# Substitutions in a nanobody against beta-microseminoprotein

The target was beta-microseminoprotein from eels (Anguilliformes): MGALAGATHCQDIVDKTWHAIGSTWRNSACQDCSCNGCCDGFSTPVSIPDDCMMEFDSKQCEYNVFKKADHTQSCVVLSAVGK

The starting nanobody, numbered sequentially along its chain, was: EVQLLESGGGLVQAGDSLRLSCAASGRTFLINGMGWFRQAPGKEREFVAAIRLRSGSTYYADSVKGRFTISRDNAKNTVYLQMNSLKPEDTAIYYCAARQLFVRGGYDKEENYLYWGQGTQVTVSS

Predicted starting complex, target first:
């Protein structure tokens, strides 16, 4: 049995895990993947107000945007790229 | 922007079940979480349950754990609150709410929710 077109699985190069063709998964880099490729599984702010800062939560795979002066106060961001 | 429409409230007896629905419409790509809060007569509005729209992670108030289940139908932009084993103390106006993208902070804090529904009454008689 040689390697032929139509192999049954592909490998996620980030996690080195094997996945069936036709399946989807999320890897440890927070990417949404299929055997055809990966894309970011999160939205990224386009810009934020000068009095705000942003931080990526790798556990929840999302950015948070909050006031520099008080990290418990969220900031409104109306534009983003990504999923 | 984002509109939330609740349904499913009503009058039931203690021990009954009820399912609330909340449909989101408009610019729904701006929200990353939805939840339910409730306000009983003479009391402050309190957190009930919430769900992260992408991951499906759920959060519950201690008073409803094991009895209520929040779920989401991604295709319909709708969340559901299945309320089992209802008690008279569950009587309240139930509000659907949605979190905007990038909001920091707990899912149990009403200040972290920008969009709100009109509320639906749930009355549980003994």
């Amino acid at each position: 049995m040689g390697a032929l077109a139509g192999a049954t699985h592909c490998q996620d190069i980030v996690d080195k895990t094997w996945h069936a063709i036709g399946s989807t998964w999320r890897n440890s880099a927070c990417q949404d993947c299929s055997c055809n490729g990966c894309c970011d599984g999160f939205s990224t702010p386009v810009s934020i107000p000068d009095d705000c800062m942003m931080e990526f939560d790798s556990k929840q795979c999302e950015y948070n945007v909050f006031k520099k002066a008080d990290h418990t106060q969220s900031c409104v961001v109306l534009s983003a790229v990504g999923k | 922007e984002v509109q939330l429409l609740e349904s499913g409230g009503g009058l039931v007896q203690a021990g009954d079940s009820l399912r609330l629905s909340c449909a989101a419409s408009g610019r729904t790509f701006l929200i990353n979480g939805m939840g339910w809060f409730r306000q009983a007569p003479g009391k402050e509005r309190e957190f009930v349950a919430a769900i992260r729209l992408r991951s499906g992670s759920t959060y519950y108030a201690d008073s409803v754990k094991g009895r209520f289940t929040i779920s989401r139908d991604n295709a319909k932009n709708t969340v559901y609150l299945q309320m089992n084993s209802l008690k008279p103390e569950d009587t309240a106006i139930y509000y659907c709410a949605a979190r905007q993208l990038f909001v920091r902070g707990g899912y149990d804090k009403e200040e972290n929710y920008l969009y709100w529904g009109q509320g639906t009454q749930v009355t549980v008689s003994s």

All structures here were modelled, and their effects on binding were computed rather than measured.

## Trial 1: L30I/L101S

Next to the starting design, our first incumbent, the L30I/L101S variant was predicted to bind about equally well. Position 30, in CDR1, made no steady contact either way. In CDR3, serine gave up leucine's packing against target S43, suggesting that this contact mattered little. Neither substitution was kept.

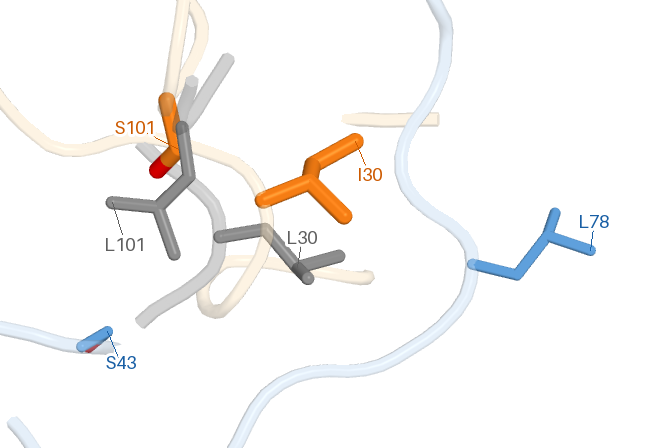
L101S and L30I with target S43 and L78, showing old side chains in gray, new ones in orange and target residues in blue. Throughout, dashed lines are the polar contacts of just the one model drawn; the text follows the consensus of the predictions, so the two can differ.

## Trial 2: F102H

F102H, placed in the incumbent, shifted predicted binding sharply for the worse. This CDR3 phenylalanine had covered target S43, P45, Y63, V65, V77 and A80, with a backbone hydrogen bond to V65. Histidine yielded no reliable pose and was dropped; its smaller, polar ring probably suited this largely hydrophobic patch poorly.

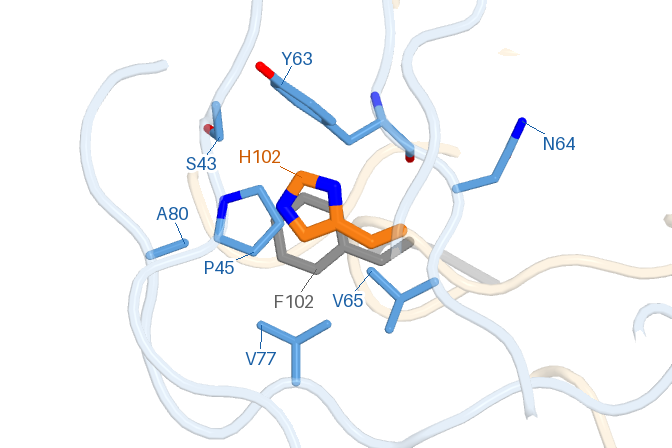
F102H with target P45, Y63, V65 and V77.

## Trial 3: S55N/D108Y

Carrying S55N/D108Y, the binder formed a stronger predicted interaction and became the incumbent. S55, in CDR2, had only grazed target Q60, and neither N55 nor either residue at CDR3 position 108 made steady contact. Elsewhere, binder L30 reached target L78, binder Q100 reached V76, and binder R52 hydrogen-bonded to Q60's backbone. Any benefit looked indirect, and we could credit neither substitution alone.

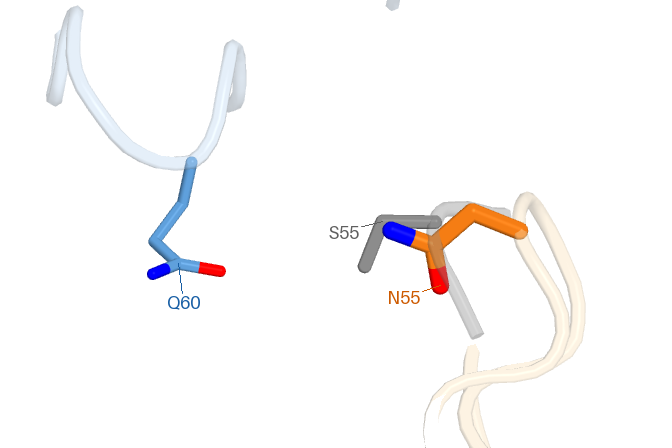
S55N with target Q60.

## Trial 4: N32M/R104Y

The N32M/R104Y variant was predicted to bind far worse than the incumbent, and was discarded. N32, in CDR1, had merely brushed target E62, whereas R104, in CDR3, had formed a salt bridge with E55 and rested against N64 and F66. The variant found no dependable pose. Losing arginine's charge was a plausible cause, though methionine may have contributed.

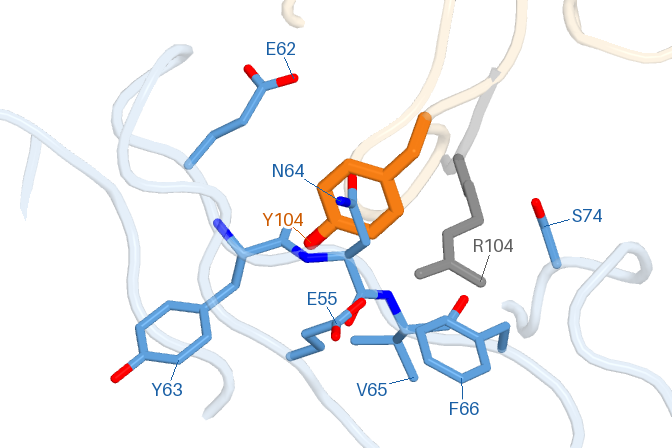
R104Y, overlaid on the earlier design's pose, with target E55, N64 and F66.

## Trial 5: L101F

L101F improved predicted binding greatly and was carried forward. Leucine had reached only target S43; in a shifted pose, phenylalanine covered S43, P45, Y63, V65 and V77, much of the patch originally occupied by binder F102. A broad aromatic ring probably buried this surface more effectively. Binder N55 also gained hydrogen bonds to target Q60.

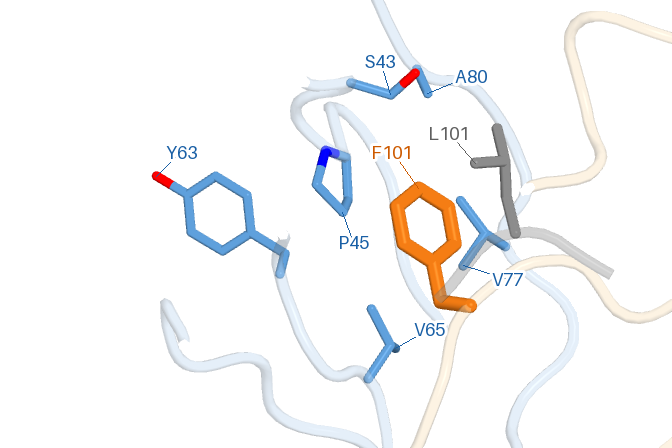
L101F with target S43, P45, Y63, V65 and V77.

## Trial 6: R54D

With R54D, the modelled interaction was weaker than the incumbent's, so arginine stayed. This CDR2 residue had hydrogen-bonded to target S43 and the K83 backbone while lying against E62 and K83. Aspartate retained only packing with K83, and the pose moved. It probably lacked the reach and hydrogen-bond donors to do arginine's job.

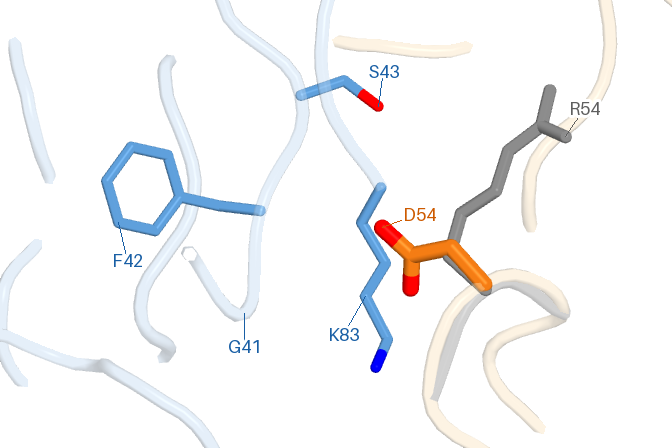
R54D, with the old binder overlaid on the new pose, near target S43 and K83.

## Trial 7: R54K

Compared with the incumbent, the R54K variant was expected to bind far worse. Lysine preserved the charge, yet no convincing pose emerged to replace arginine's contacts with target S43, E62 and K83. Positive charge alone seemed insufficient; the flat guanidinium group, with its several donors, may have been what counted. Arginine was retained.

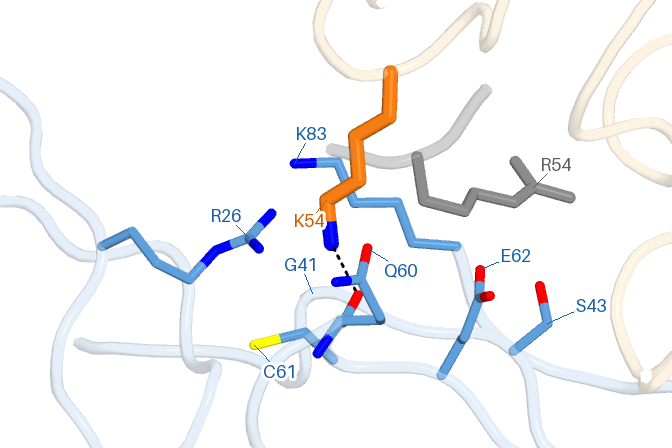
R54K with target S43, E62 and K83.

## Trial 8: N55S/V103T

N55S/V103T shifted predicted binding favorably, and both were kept. The restored serine still hydrogen-bonded to target Q60, though not to its backbone. In CDR3, threonine preserved valine's packing with target F66, T72 and S74, adding Q73 and a hydrogen bond to the T72 backbone. Binder R54 also settled against target R26 and bonded to the C30 backbone. Threonine's hydroxyl plausibly suited this polar loop, but its contribution was not isolated.

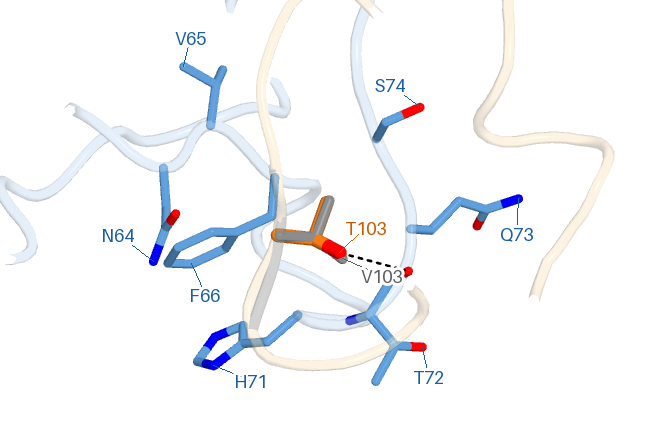
V103T with target F66, T72, Q73 and S74.

## Trial 9: F101L/R104V

Carrying F101L/R104V, the binder formed a far weaker predicted interaction, and the incumbent stood. In a shifted pose, leucine touched only target S43. Valine nestled against target N64, F66 and T72 to S74, but lacked arginine's E55 salt bridge and H71 hydrogen bonds. Given trial 5, losing the ring probably explained at least part of the decline.

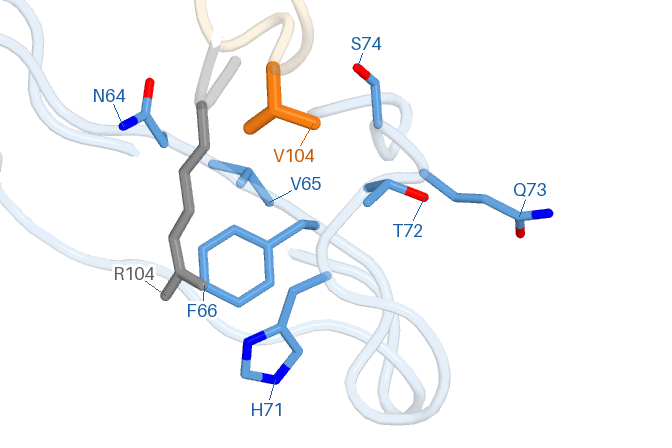
R104V, with the old binder overlaid on the new pose, near target F66, H71 and S74.

## Trial 10: R54H/N112Y

Next to the incumbent, the R54H/N112Y variant was predicted to bind far worse and was set aside. R54 had by now formed a salt bridge with target D32 and hydrogen bonds to the backbones of C30, G41 and C61; histidine merely lay against K83. In CDR3, tyrosine kept asparagine's bond to the target T72 backbone but lost those to S74. Earlier results made position 54 the likelier cause.

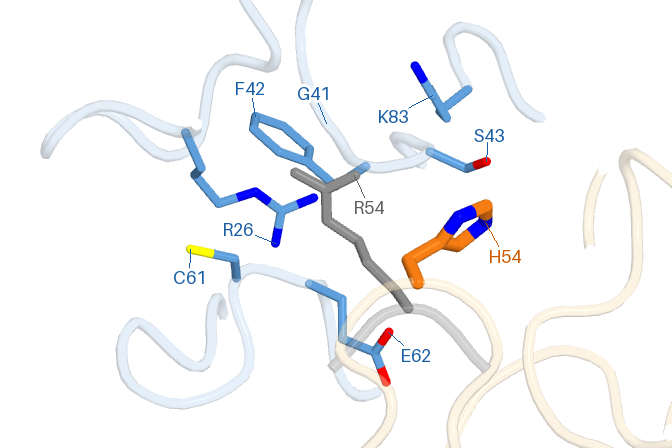
R54H with target R26, G41, C61 and K83.

## Trial 11: N32G/R52E

N32G/R52E, introduced into the incumbent, greatly weakened predicted binding and was not kept. Glycine gave up only glancing contacts with target S43 and E62. In CDR2, R52 had leaned on target Q60 and formed a salt bridge with E62, while glutamate held no steady contact. Repulsion from E62 was a reasonable explanation, although glycine might also have loosened CDR1.

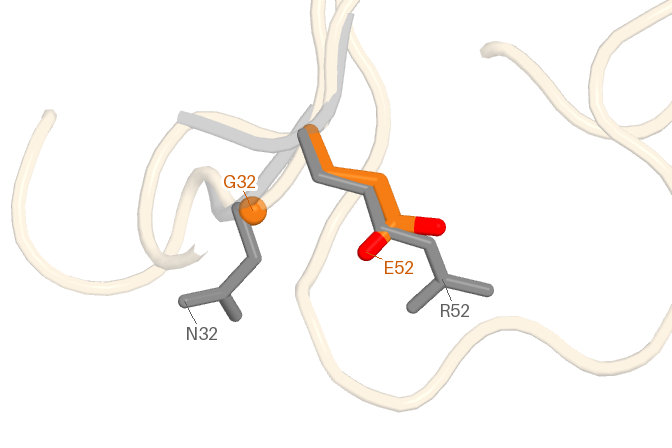
R52E and N32G, with the old binder overlaid on the new pose and no target residue near enough to draw.

## Trial 12: R52Q/F101M

With R52Q/F101M, the computed interaction fell far below the incumbent's, and neither was adopted. Glutamine hydrogen-bonded to target E62 and the Q60 backbone but could not form a salt bridge. Methionine only skimmed target S43 and K83, leaving phenylalanine's hydrophobic patch as the pose shifted. Either loss could have been responsible.

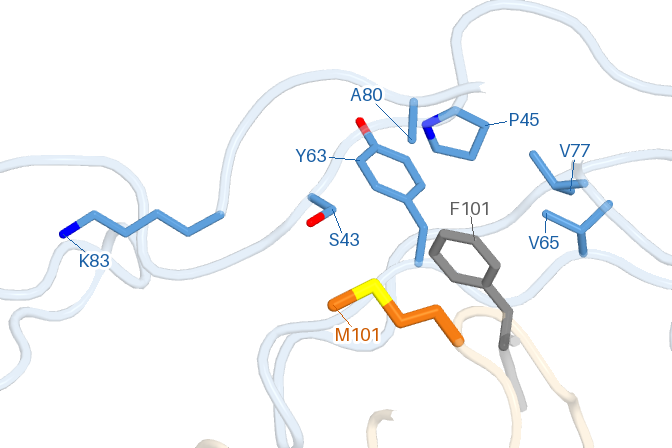
F101M with target S43, P45, Y63, V65, V77 and K83.

## Trial 13: I31Y/N112G

The I31Y/N112G variant was predicted to bind about as well as the incumbent, which stayed. In CDR1, isoleucine had grazed target K83, and tyrosine made no lasting contact. Glycine surrendered asparagine's hydrogen bonds to target T72 and S74. Those bonds were apparently dispensable, unless tyrosine compensated indirectly.

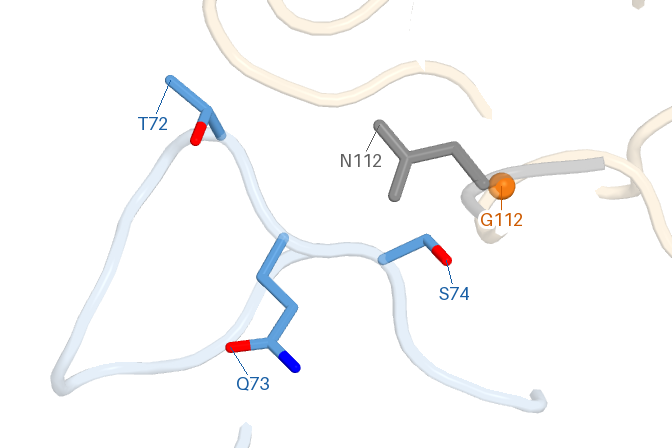
N112G with target T72, Q73 and S74.

## Trial 14: R99Y/R104T

R99Y/R104T shifted predicted binding unfavorably, so both arginines remained. Neither new CDR3 residue engaged the target steadily. R99 had only brushed target S74, but R104 had held E55, F66 and H71, making it the likelier loss. The salt bridge from binder K109 to target D70 also disappeared.

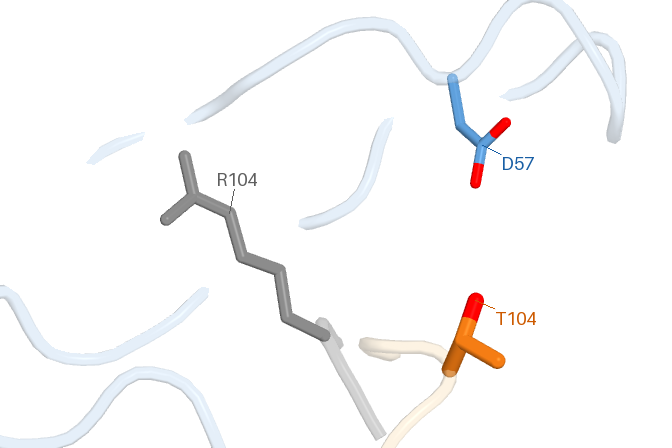
R104T, with the old binder overlaid on the new pose, near target D57.

## Trial 15: T103D

Carrying T103D, the binder roughly matched the incumbent's predicted interaction, and threonine stayed. Aspartate still rested against target T72 but lost the hydrogen bond to its backbone and the packing with F66, Q73 and S74. The contacts did not explain this tolerance, which cautioned against crediting threonine's hydrogen bond for trial 8.

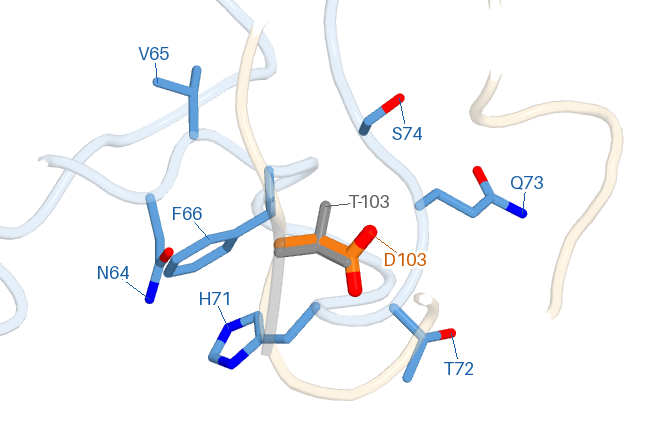
T103D with target F66, T72, Q73 and S74.

## Trial 16: Q100W/N112Q

Relative to the incumbent, the Q100W/N112Q variant was expected to bind far worse, and it was dropped. Q100, in CDR3, had hydrogen-bonded to the target V77 backbone, and N112 to T72 and S74. No trustworthy pose emerged. Since position 112 had tolerated glycine, tryptophan's bulk was the leading suspect, though the longer glutamine could also have interfered.

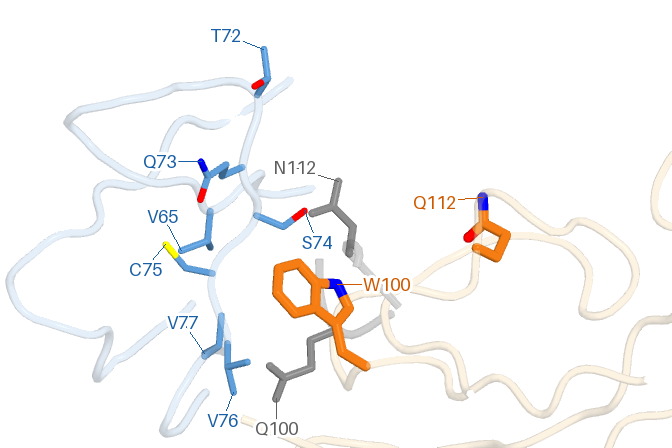
Q100W and N112Q with target T72, S74, V76 and V77.

## What this target wants from a binder

The best design came from trial 8. It carried L101F/V103T/D108Y and, in a confidently modelled complex, was predicted to bind far better than the start: EVQLLESGGGLVQAGDSLRLSCAASGRTFLINGMGWFRQAPGKEREFVAAIRLRSGSTYYADSVKGRFTISRDNAKNTVYLQMNSLKPEDTAIYYCAARQFFTRGGYYKEENYLYWGQGTQVTVSS

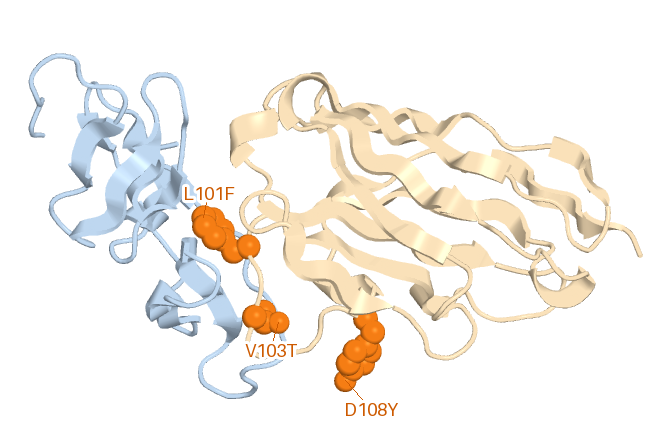
The final complex, with the target pale blue, the binder pale orange and side chains differing from the start as orange spheres.

Above all, the predictions favored phenylalanine at binder position 101, over target P45, Y63, V65 and V77. Beside it, F102 ended with a backbone hydrogen bond to target V65; its side chain was tested only before the pose shifted.

They also favored three binder arginines: R54, reaching target D32 and nearby backbone groups; R52, paired with E62; and R104, paired with E55 and contacting F66 and H71. The evidence was firmest for R54, since the others were replaced only alongside another substitution.

Around this core, binder S55 and S57 hydrogen-bonded to target Q60, binder Q100 to the V77 backbone, and binder K109 paired with D70. Positions 103 and 112 looked more forgiving, and Y108 had no steady contact to explain its presence.

The predictions argued against leucine or methionine at 101, histidine at 102, replacing those three arginines, even with lysine at 54, and, more tentatively, a bulky ring at 100.